Engineer: Which surface of the target, an iron-sulfur cluster assembly protein, does the binder cover?

Analyst: Mainly a set of strands and their adjoining loops. Every structure and binding effect here is a computational prediction, not a measurement.

Engineer: The target is: MALSAVLRLGALCFSGAAAPSAARTLVAAGLQGQRRLYHEAVHDHFNNPRNVGMLDKNAAGVGTALVGKASCGDVIKLQVAVKDGIIQDAKFKTFGCGSAIASSSLATEMIIGQHVDEAFKITNKDISSHLKLPPVKIHCSVLAEEAIQAAIGDWRKKQEAVSASA

The starting binder is: NILSEEELKEVFKKRIKNIIEEYEDPEEAADKLYELANFYDDVKKDIYDEPSEEFKEMEKLIDLILEKGNPKEVFKKFFGIQ

Predicted structure:
């Protein structure tokens, strides 16, 4: 049962198996061994990820997305809290390479404070250019773009449902 | 805007394979598989409101890896891959 896995998570976290160095200072093993390939912005975002966490998916104004690609195994969960069309808060959880974590972290910074229509226009090129991602890692910025669009899309659907039922 | 359960299963399988290929040490492989299991359990509860059978299968795989000490061989036998 998933509860037994949750209990093992607690023990795993306390045993140091979640080694902060693996999550905060390292990315996918081979890529960290080639640290000079990554721009300082990538290292900053995966060493100091912004807005890691979660929002209540059922709270008013929260849009939730879960995007991923089977070809690489990266998954991004992104949530946005919107009030008066402005993204007030954004939270993410990502499992993947350091580029996926950095893209998710940057994406949350780019969208907080933005109107949903402007945030929706953010592209993978905006993200990858800021992080200066190597060509083999561009798919991580595409996934982050998809996460932004999907989270805002979920919020829009929820807003339409609320208006229709009012 | 939500990854389907079928798509999530495929991403899950790919990530398991990547972890097994990357981590030859059984304790390191088990640690990463626990991280994966916890991530997907969190996602399943938050998005789908119930745990999935994949997490139970992961627990069995992890136990076998720790018992036998050969992640690649255990993975192949567990999923019937040659």
């Amino acid at each position: 049962m998933a509860l037994s896995a949750v209990l093992r998570l607690g023990a795993l976290c306390f045993s140091g198996a979640a080694a902060p160095s693996a999550a905060r200072t390292l990315v996918a093993a081979g890529l960290q061994g080639q640290r000079r390939l990554y721009h300082e912005a990538v290292h900053d975002h995966f060493n100091n990820p912004r807005n890691v966490g979660m929002l209540d998916k059922n709270a008013a104004g929260v849009g939730t997305a879960l995007v991923g690609k089977a070809s690489c195994g990266d998954v991004i969960k992104l949530q946005v809290a919107v009030k008066d069309g402005i993204i007030q808060d954004a939270k993410f959880k990502t499992f993947g390479c350091g580029s996926a974590i950095a893209s998710s972290s940057l994406a949350t910074e780019m969208i907080i404070g933005q109107h949903v229509d402007e945030a929706f226009k953010i592209t993978n090129k905006d993200i990858s250019s800021h992080l200066k991602l190597p060509p083999v890692k561009i798919h991580c910025s595409v996934l982050a773009e998809e996460a932004i669009q999907a989270a805002i899309g979920d919020w829009r659907k929820k807003q339409e449902a609320v208006s229709a039922s009012a | 805007n939500i990854l389907s359960e079928e798509e999530l299963k495929e991403v899950f399988k790919k990530r398991i394979k990547n972890i097994i290929e990357e981590y030859e040490d059984p304790e390191e492989a088990a640690d990463k598989l626990y991280e994966l299991a916890n991530f997907y359990d969190d996602v399943k509860k938050d998005i789908y409101d119930e745990p999935s059978e994949e997490f139970k299968e992961m627990e069995k795989l992890i136990d076998l890896i720790l018992e036998k000490g050969n992640p690649k061989e255990v993975f192949k036998k567990f999923f019937g891959i040659q």

Swaps are numbered along the binder. Does D41I+E59I, in its second and third helices, strengthen, weaken or preserve binding?

Analyst: The starting binder has no reliable placement, so neither acid has known contacts. The pair weakens binding, by this estimate. The variant is just as hard to place, leaving the cause unclear.

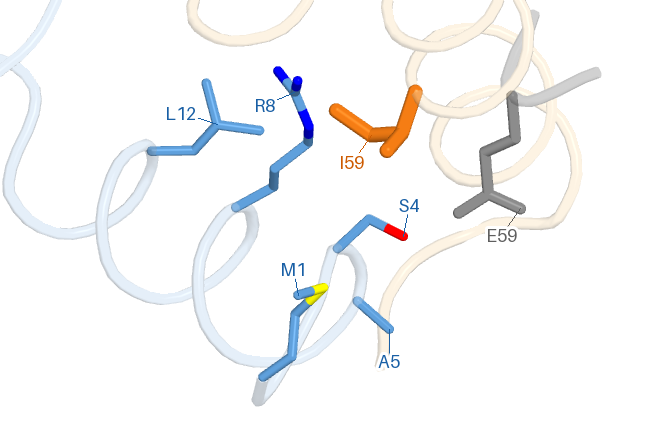
E59I near target R8 and L12, with old side chains gray, new ones orange and target residues blue. In every panel, a dashed line is a polar contact in that particular model; the text goes by what most predictions agree on, which may be fewer bonds.

Engineer: Classify F39E, in the second helix: enhancing, neutral or detrimental?

Analyst: F39 has no established partners in this design. Detrimental, as predicted. A charge replaces an aromatic ring, but no trustworthy pose emerges to explain the loss.

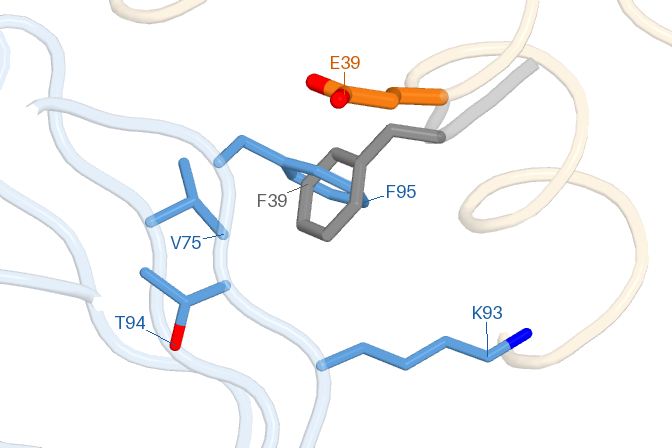
F39E with target V75, K93, T94 and F95.

Engineer: How does N1D+E35R, at the N-terminus and in the second helix, alter the interaction?

Analyst: Neither original residue has a dependable contact. The computed interaction is about the same. D1 grazes target L66, V67 and A150, and R35 brushes target F95, probably too lightly to matter.

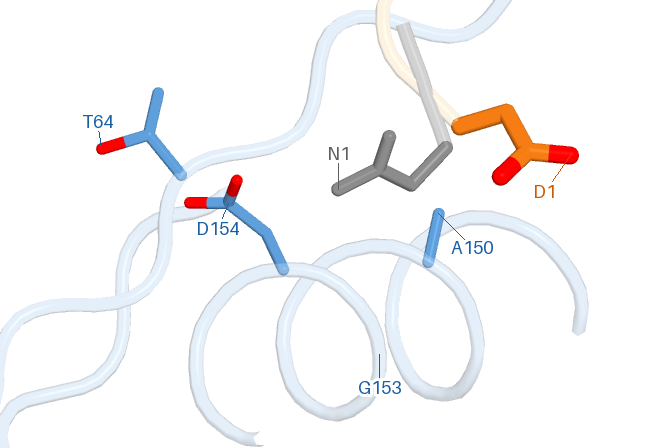
N1D with target T64 and A150.

Engineer: What is your estimate for R15S+Y40P+D41S+D63E, spread over all three helices?

Analyst: Their starting contacts are unknown. The set is predicted to weaken binding, and docking stays uncertain. Proline may disrupt the second helix, but no swap is isolated.

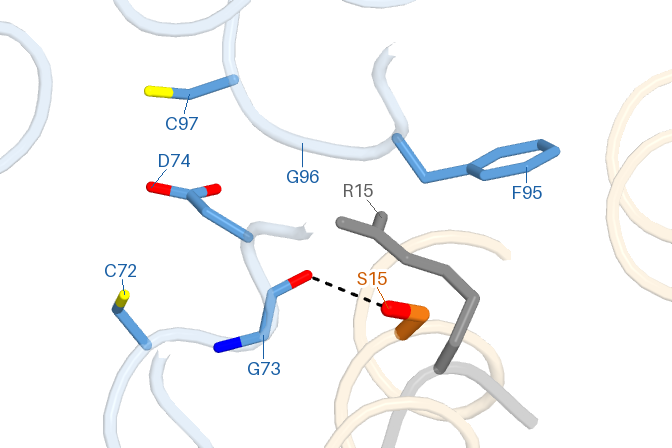
R15S with target C72, G73, D74 and F95.

Engineer: How would you classify I2W+K14Y+K32L+D46L, spanning the N-terminal loop and first two helices?

Analyst: Again, there are no reliable contacts to start from. Detrimental, in the prediction. The added hydrophobic bulk yields no settled pose, so the cause stays open.

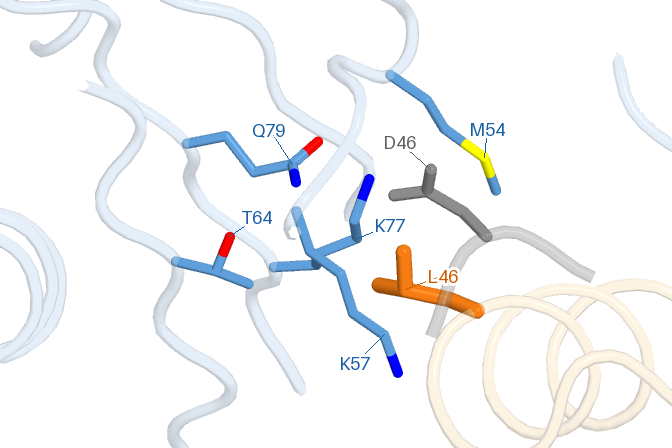
D46L with target M54, K57 and K77.

Engineer: What does E35K do to the interaction?

Analyst: E35 has no assignable partner. The modelled interaction is essentially unaltered, with placement still unresolved. As with arginine, reversing this charge brings no evident benefit, and the starting design remains the running best.

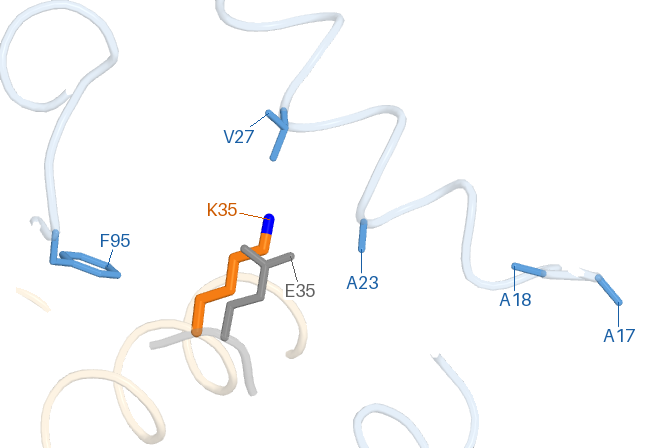
E35K with target V27 and F95.

Engineer: Does N1G+N18V, at the N-terminus and in the first helix, strengthen or weaken binding?

Analyst: Neither asparagine has a defined contact. The pair strengthens it, by this estimate, and becomes the running best. The binder now docks, with G1 forming a backbone-to-backbone hydrogen bond to target L66 and V18 grazing target C72. Flexible glycine may help the terminus lie along that strand, though the credit cannot be divided.

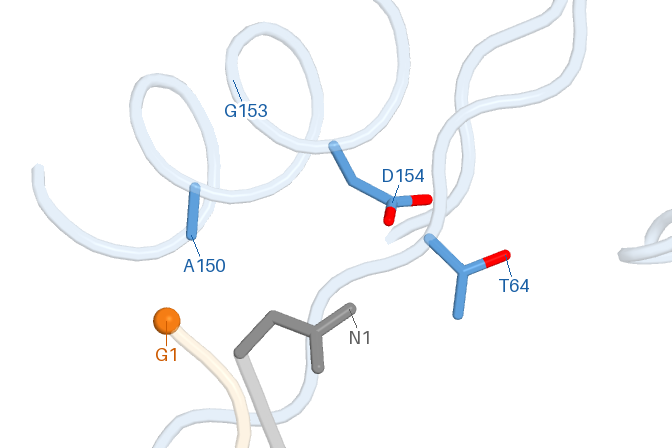
N1G with target T64 and A150.

Engineer: Classify L8M+R15D+E28K+L36I, in the first two helices.

Analyst: L8 rests on target L66 and V75, L36 on target F95, and E28 has no lasting partner. R15 forms a salt bridge with target D74, hydrogen-bonds to the C72 and G73 backbone, and lies against G73, F95 and G96. The prediction is strongly detrimental, and the pose dissolves. Putting an acid opposite D74 is a plausible cause, though it is not isolated.

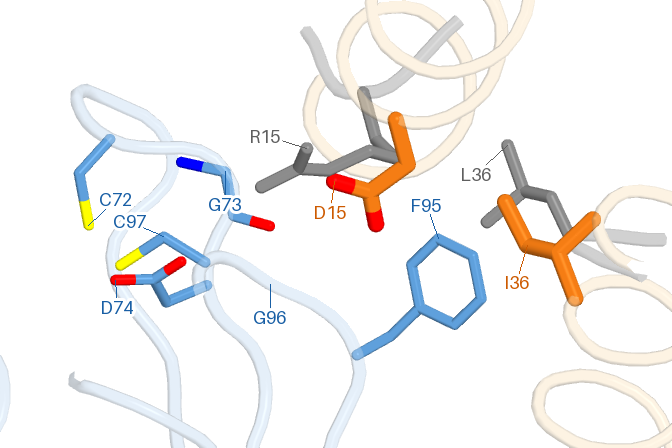
R15D and L36I with target C72, G73, D74 and F95.

Engineer: How does F39E alter the interaction in this background?

Analyst: Here F39 sits against target V75, K93, T94 and F95. The predicted interaction is greatly diminished, with no reliable docking left. This design seems to depend on the ring covering that largely nonpolar patch.

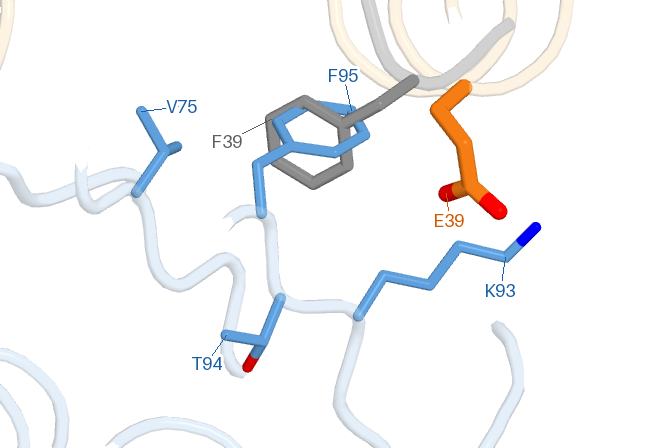
F39E with target V75, K93, T94 and F95.

Engineer: Your best estimate for V43I, in the second helix?

Analyst: V43 touches target L66. The swap strengthens predicted binding and joins the running best. The binder shifts, and I43 reaches both L66 and target K77. Its extra carbon probably fills space beside the lysine's nonpolar stem.

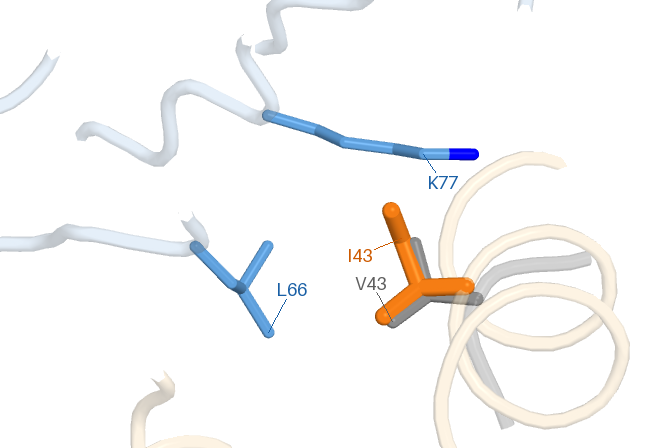
V43I with target L66 and K77, the old binder superimposed on the new pose.

Engineer: Is K14Q, in the first helix, enhancing, neutral or detrimental?

Analyst: K14 lies along the target loop from A70 to G73. Neutral, as computed, so lysine stays. Q14 touches the same residues, suggesting that the charge matters little.

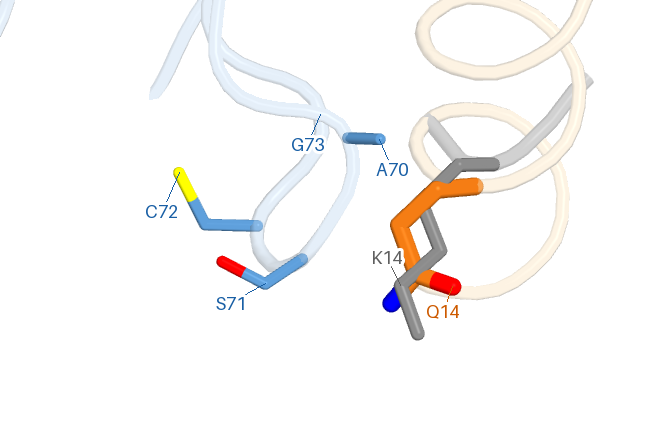
K14Q with target A70, S71, C72 and G73.

Engineer: How does F39L alter the interaction?

Analyst: F39 still covers target V75 and K93 through F95. The modelled interaction is sharply diminished, and the placement becomes unreliable. Being hydrophobic is apparently not enough in this background, perhaps because leucine lacks the ring's broad face.

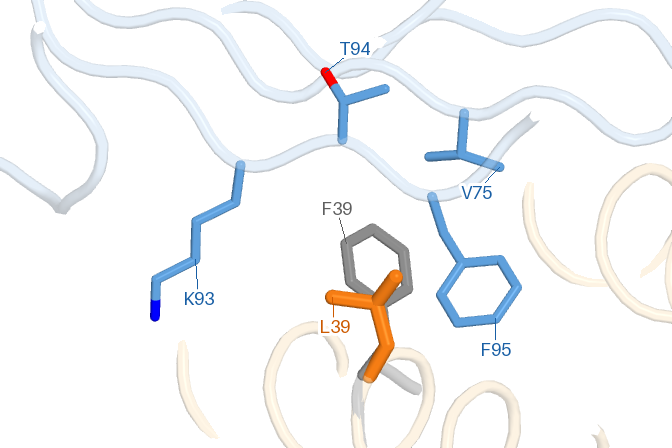
F39L with target V75, K93, T94 and F95, the variant superimposed on the earlier pose.

Engineer: Does K14Q+F39E strengthen, weaken or preserve binding?

Analyst: K14 contacts the target loop, and F39 the patch around target F95. The pair weakens binding greatly, by this estimate, and leaves no credible pose. Since K14Q alone is neutral, F39E is the likely cause.

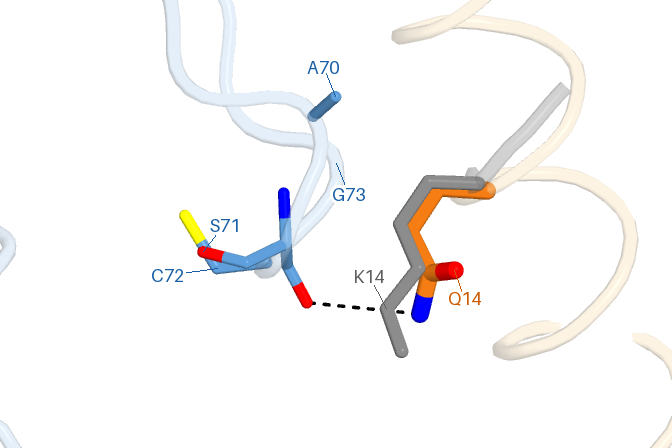
K14Q with target A70, S71, C72 and G73.

Engineer: Classify V11A+K14Q, both in the first helix.

Analyst: V11 nestles against target K69, A70, G73 and V75, with K14 along the same loop. Detrimental, by prediction. A11 keeps only G73, and Q14 loses A70. As the binder shifts, I2, D46 and I47 lose their packing with target T64, M54 and K77, respectively. Alanine probably leaves a gap that nothing here makes up for.

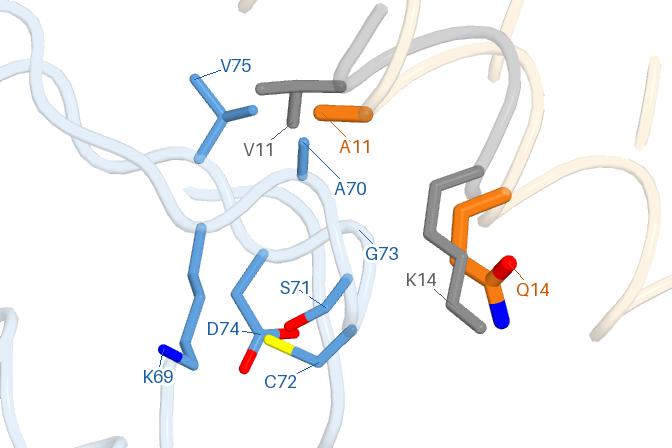
V11A and K14Q with target K69 through V75.

Engineer: What does V11N do to the interaction?

Analyst: It replaces that same valine between the target loop and V75. The predicted interaction is diminished. N11 retains only G73 and V75. The pose moves, separating L8 from target V75 and K14 from target A70, and breaking R15's hydrogen bond to target G73. A polar amide seems to fit this nonpolar contact poorly.

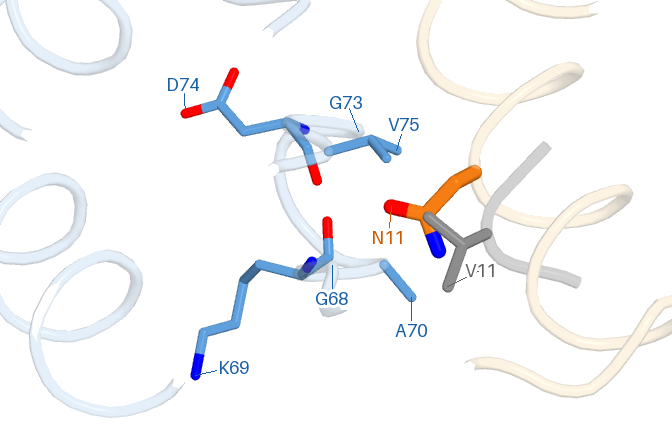
V11N with target K69, A70, G73 and V75.

Engineer: What is your estimate for L8F+E10K+V11A+F39E, across the first two helices?

Analyst: L8 touches target V75, E10 has no regular partner, V11 meets the target loop and V75, and F39 covers the patch around target F95. The combination strengthens predicted binding and becomes the running best. F8 spans V75 and F95, K10 grazes target A70, and A11 keeps only G73. E39 forms a salt bridge with target K93 while still touching F95.

The binder resettles, bringing Y40 onto F95 and both D42 and I43 onto K93, while I2, L3 and K14 lose target T64, V67 and A70, respectively. Perhaps F8 takes over the aromatic packing, with A11 making room, which frees position 39 to pair with the lysine. No variant isolates that explanation.

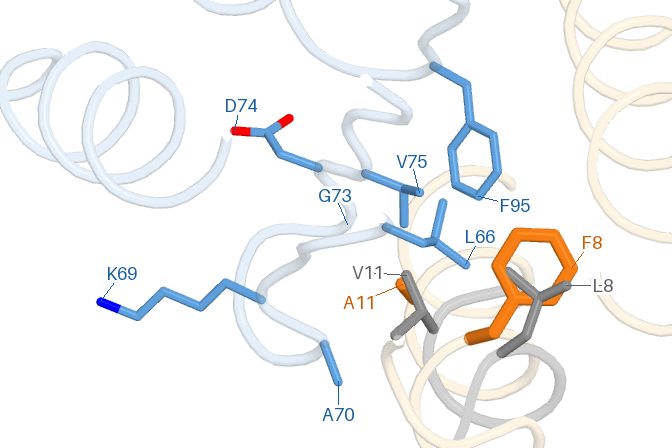
V11A and L8F with target G73, V75 and F95.

Engineer: Classify L36M+E39D+I47V+D63F, in the second and third helices.

Analyst: L36 and E39 touch target F95, E39 pairs with target K93, I47 meets target L66 and K77, and D63 has no persistent contact. Detrimental, as modelled. M36 and V47 keep the same partners, F63 finds none, and A11 reaches F95 as the pose shifts. D39 holds the salt bridge but loses F95, so its shorter reach may contribute, though the swaps cannot be separated.

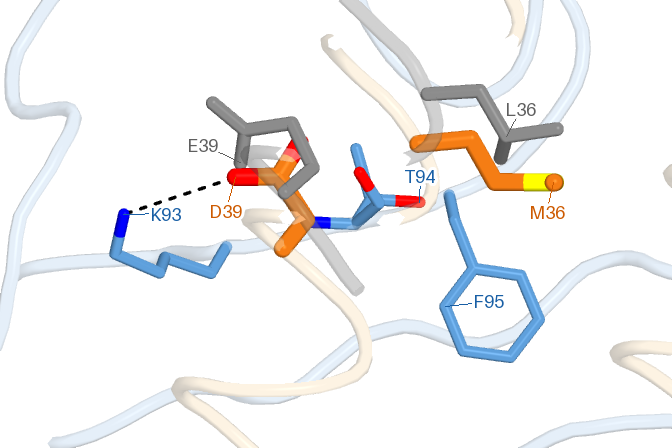
E39D and L36M with target K93, T94 and F95.

Engineer: Which design comes out best overall?

Analyst: The one carrying N1G+L8F+E10K+V11A+N18V+F39E+V43I, with a confidently modelled interface and far better predicted binding than the start: GILSEEEFKKAFKKRIKVIIEEYEDPEEAADKLYELANEYDDIKKDIYDEPSEEFKEMEKLIDLILEKGNPKEVFKKFFGIQ

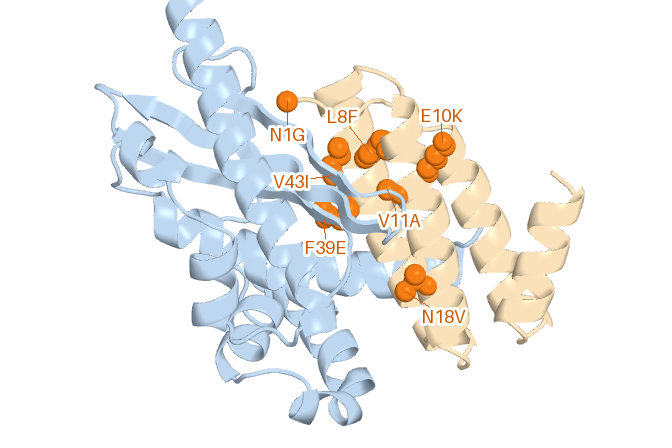
The final complex, with the target pale blue, the binder pale orange and changed side chains as orange spheres.

Engineer: What does this target want from a binder?

Analyst: The predictions favor backbone pairing with target L66, through binder G1 and L3, and nonpolar cover for target F95, from F8, F12, L36 and Y40. They favor isoleucine over valine at binder position 43, which joins I47 against target L66 and K77. Complementary charges surround this core: binder R15 meets target D74, E39 and D42 meet K93, D46 meets K77, D49 meets K57, and E27 meets R8. Most of these are modelled contacts whose individual worth is untested.

Binder position 14 accepts lysine or glutamine. The predictions disfavor asparagine at 11 and, less certainly, an acid at 15 or a shorter acid at 39. Above all, they argue against removing the ring at 39 or shrinking 11 without compensation, since E39 and A11 are favored only in the combination that also supplies F8 and K10.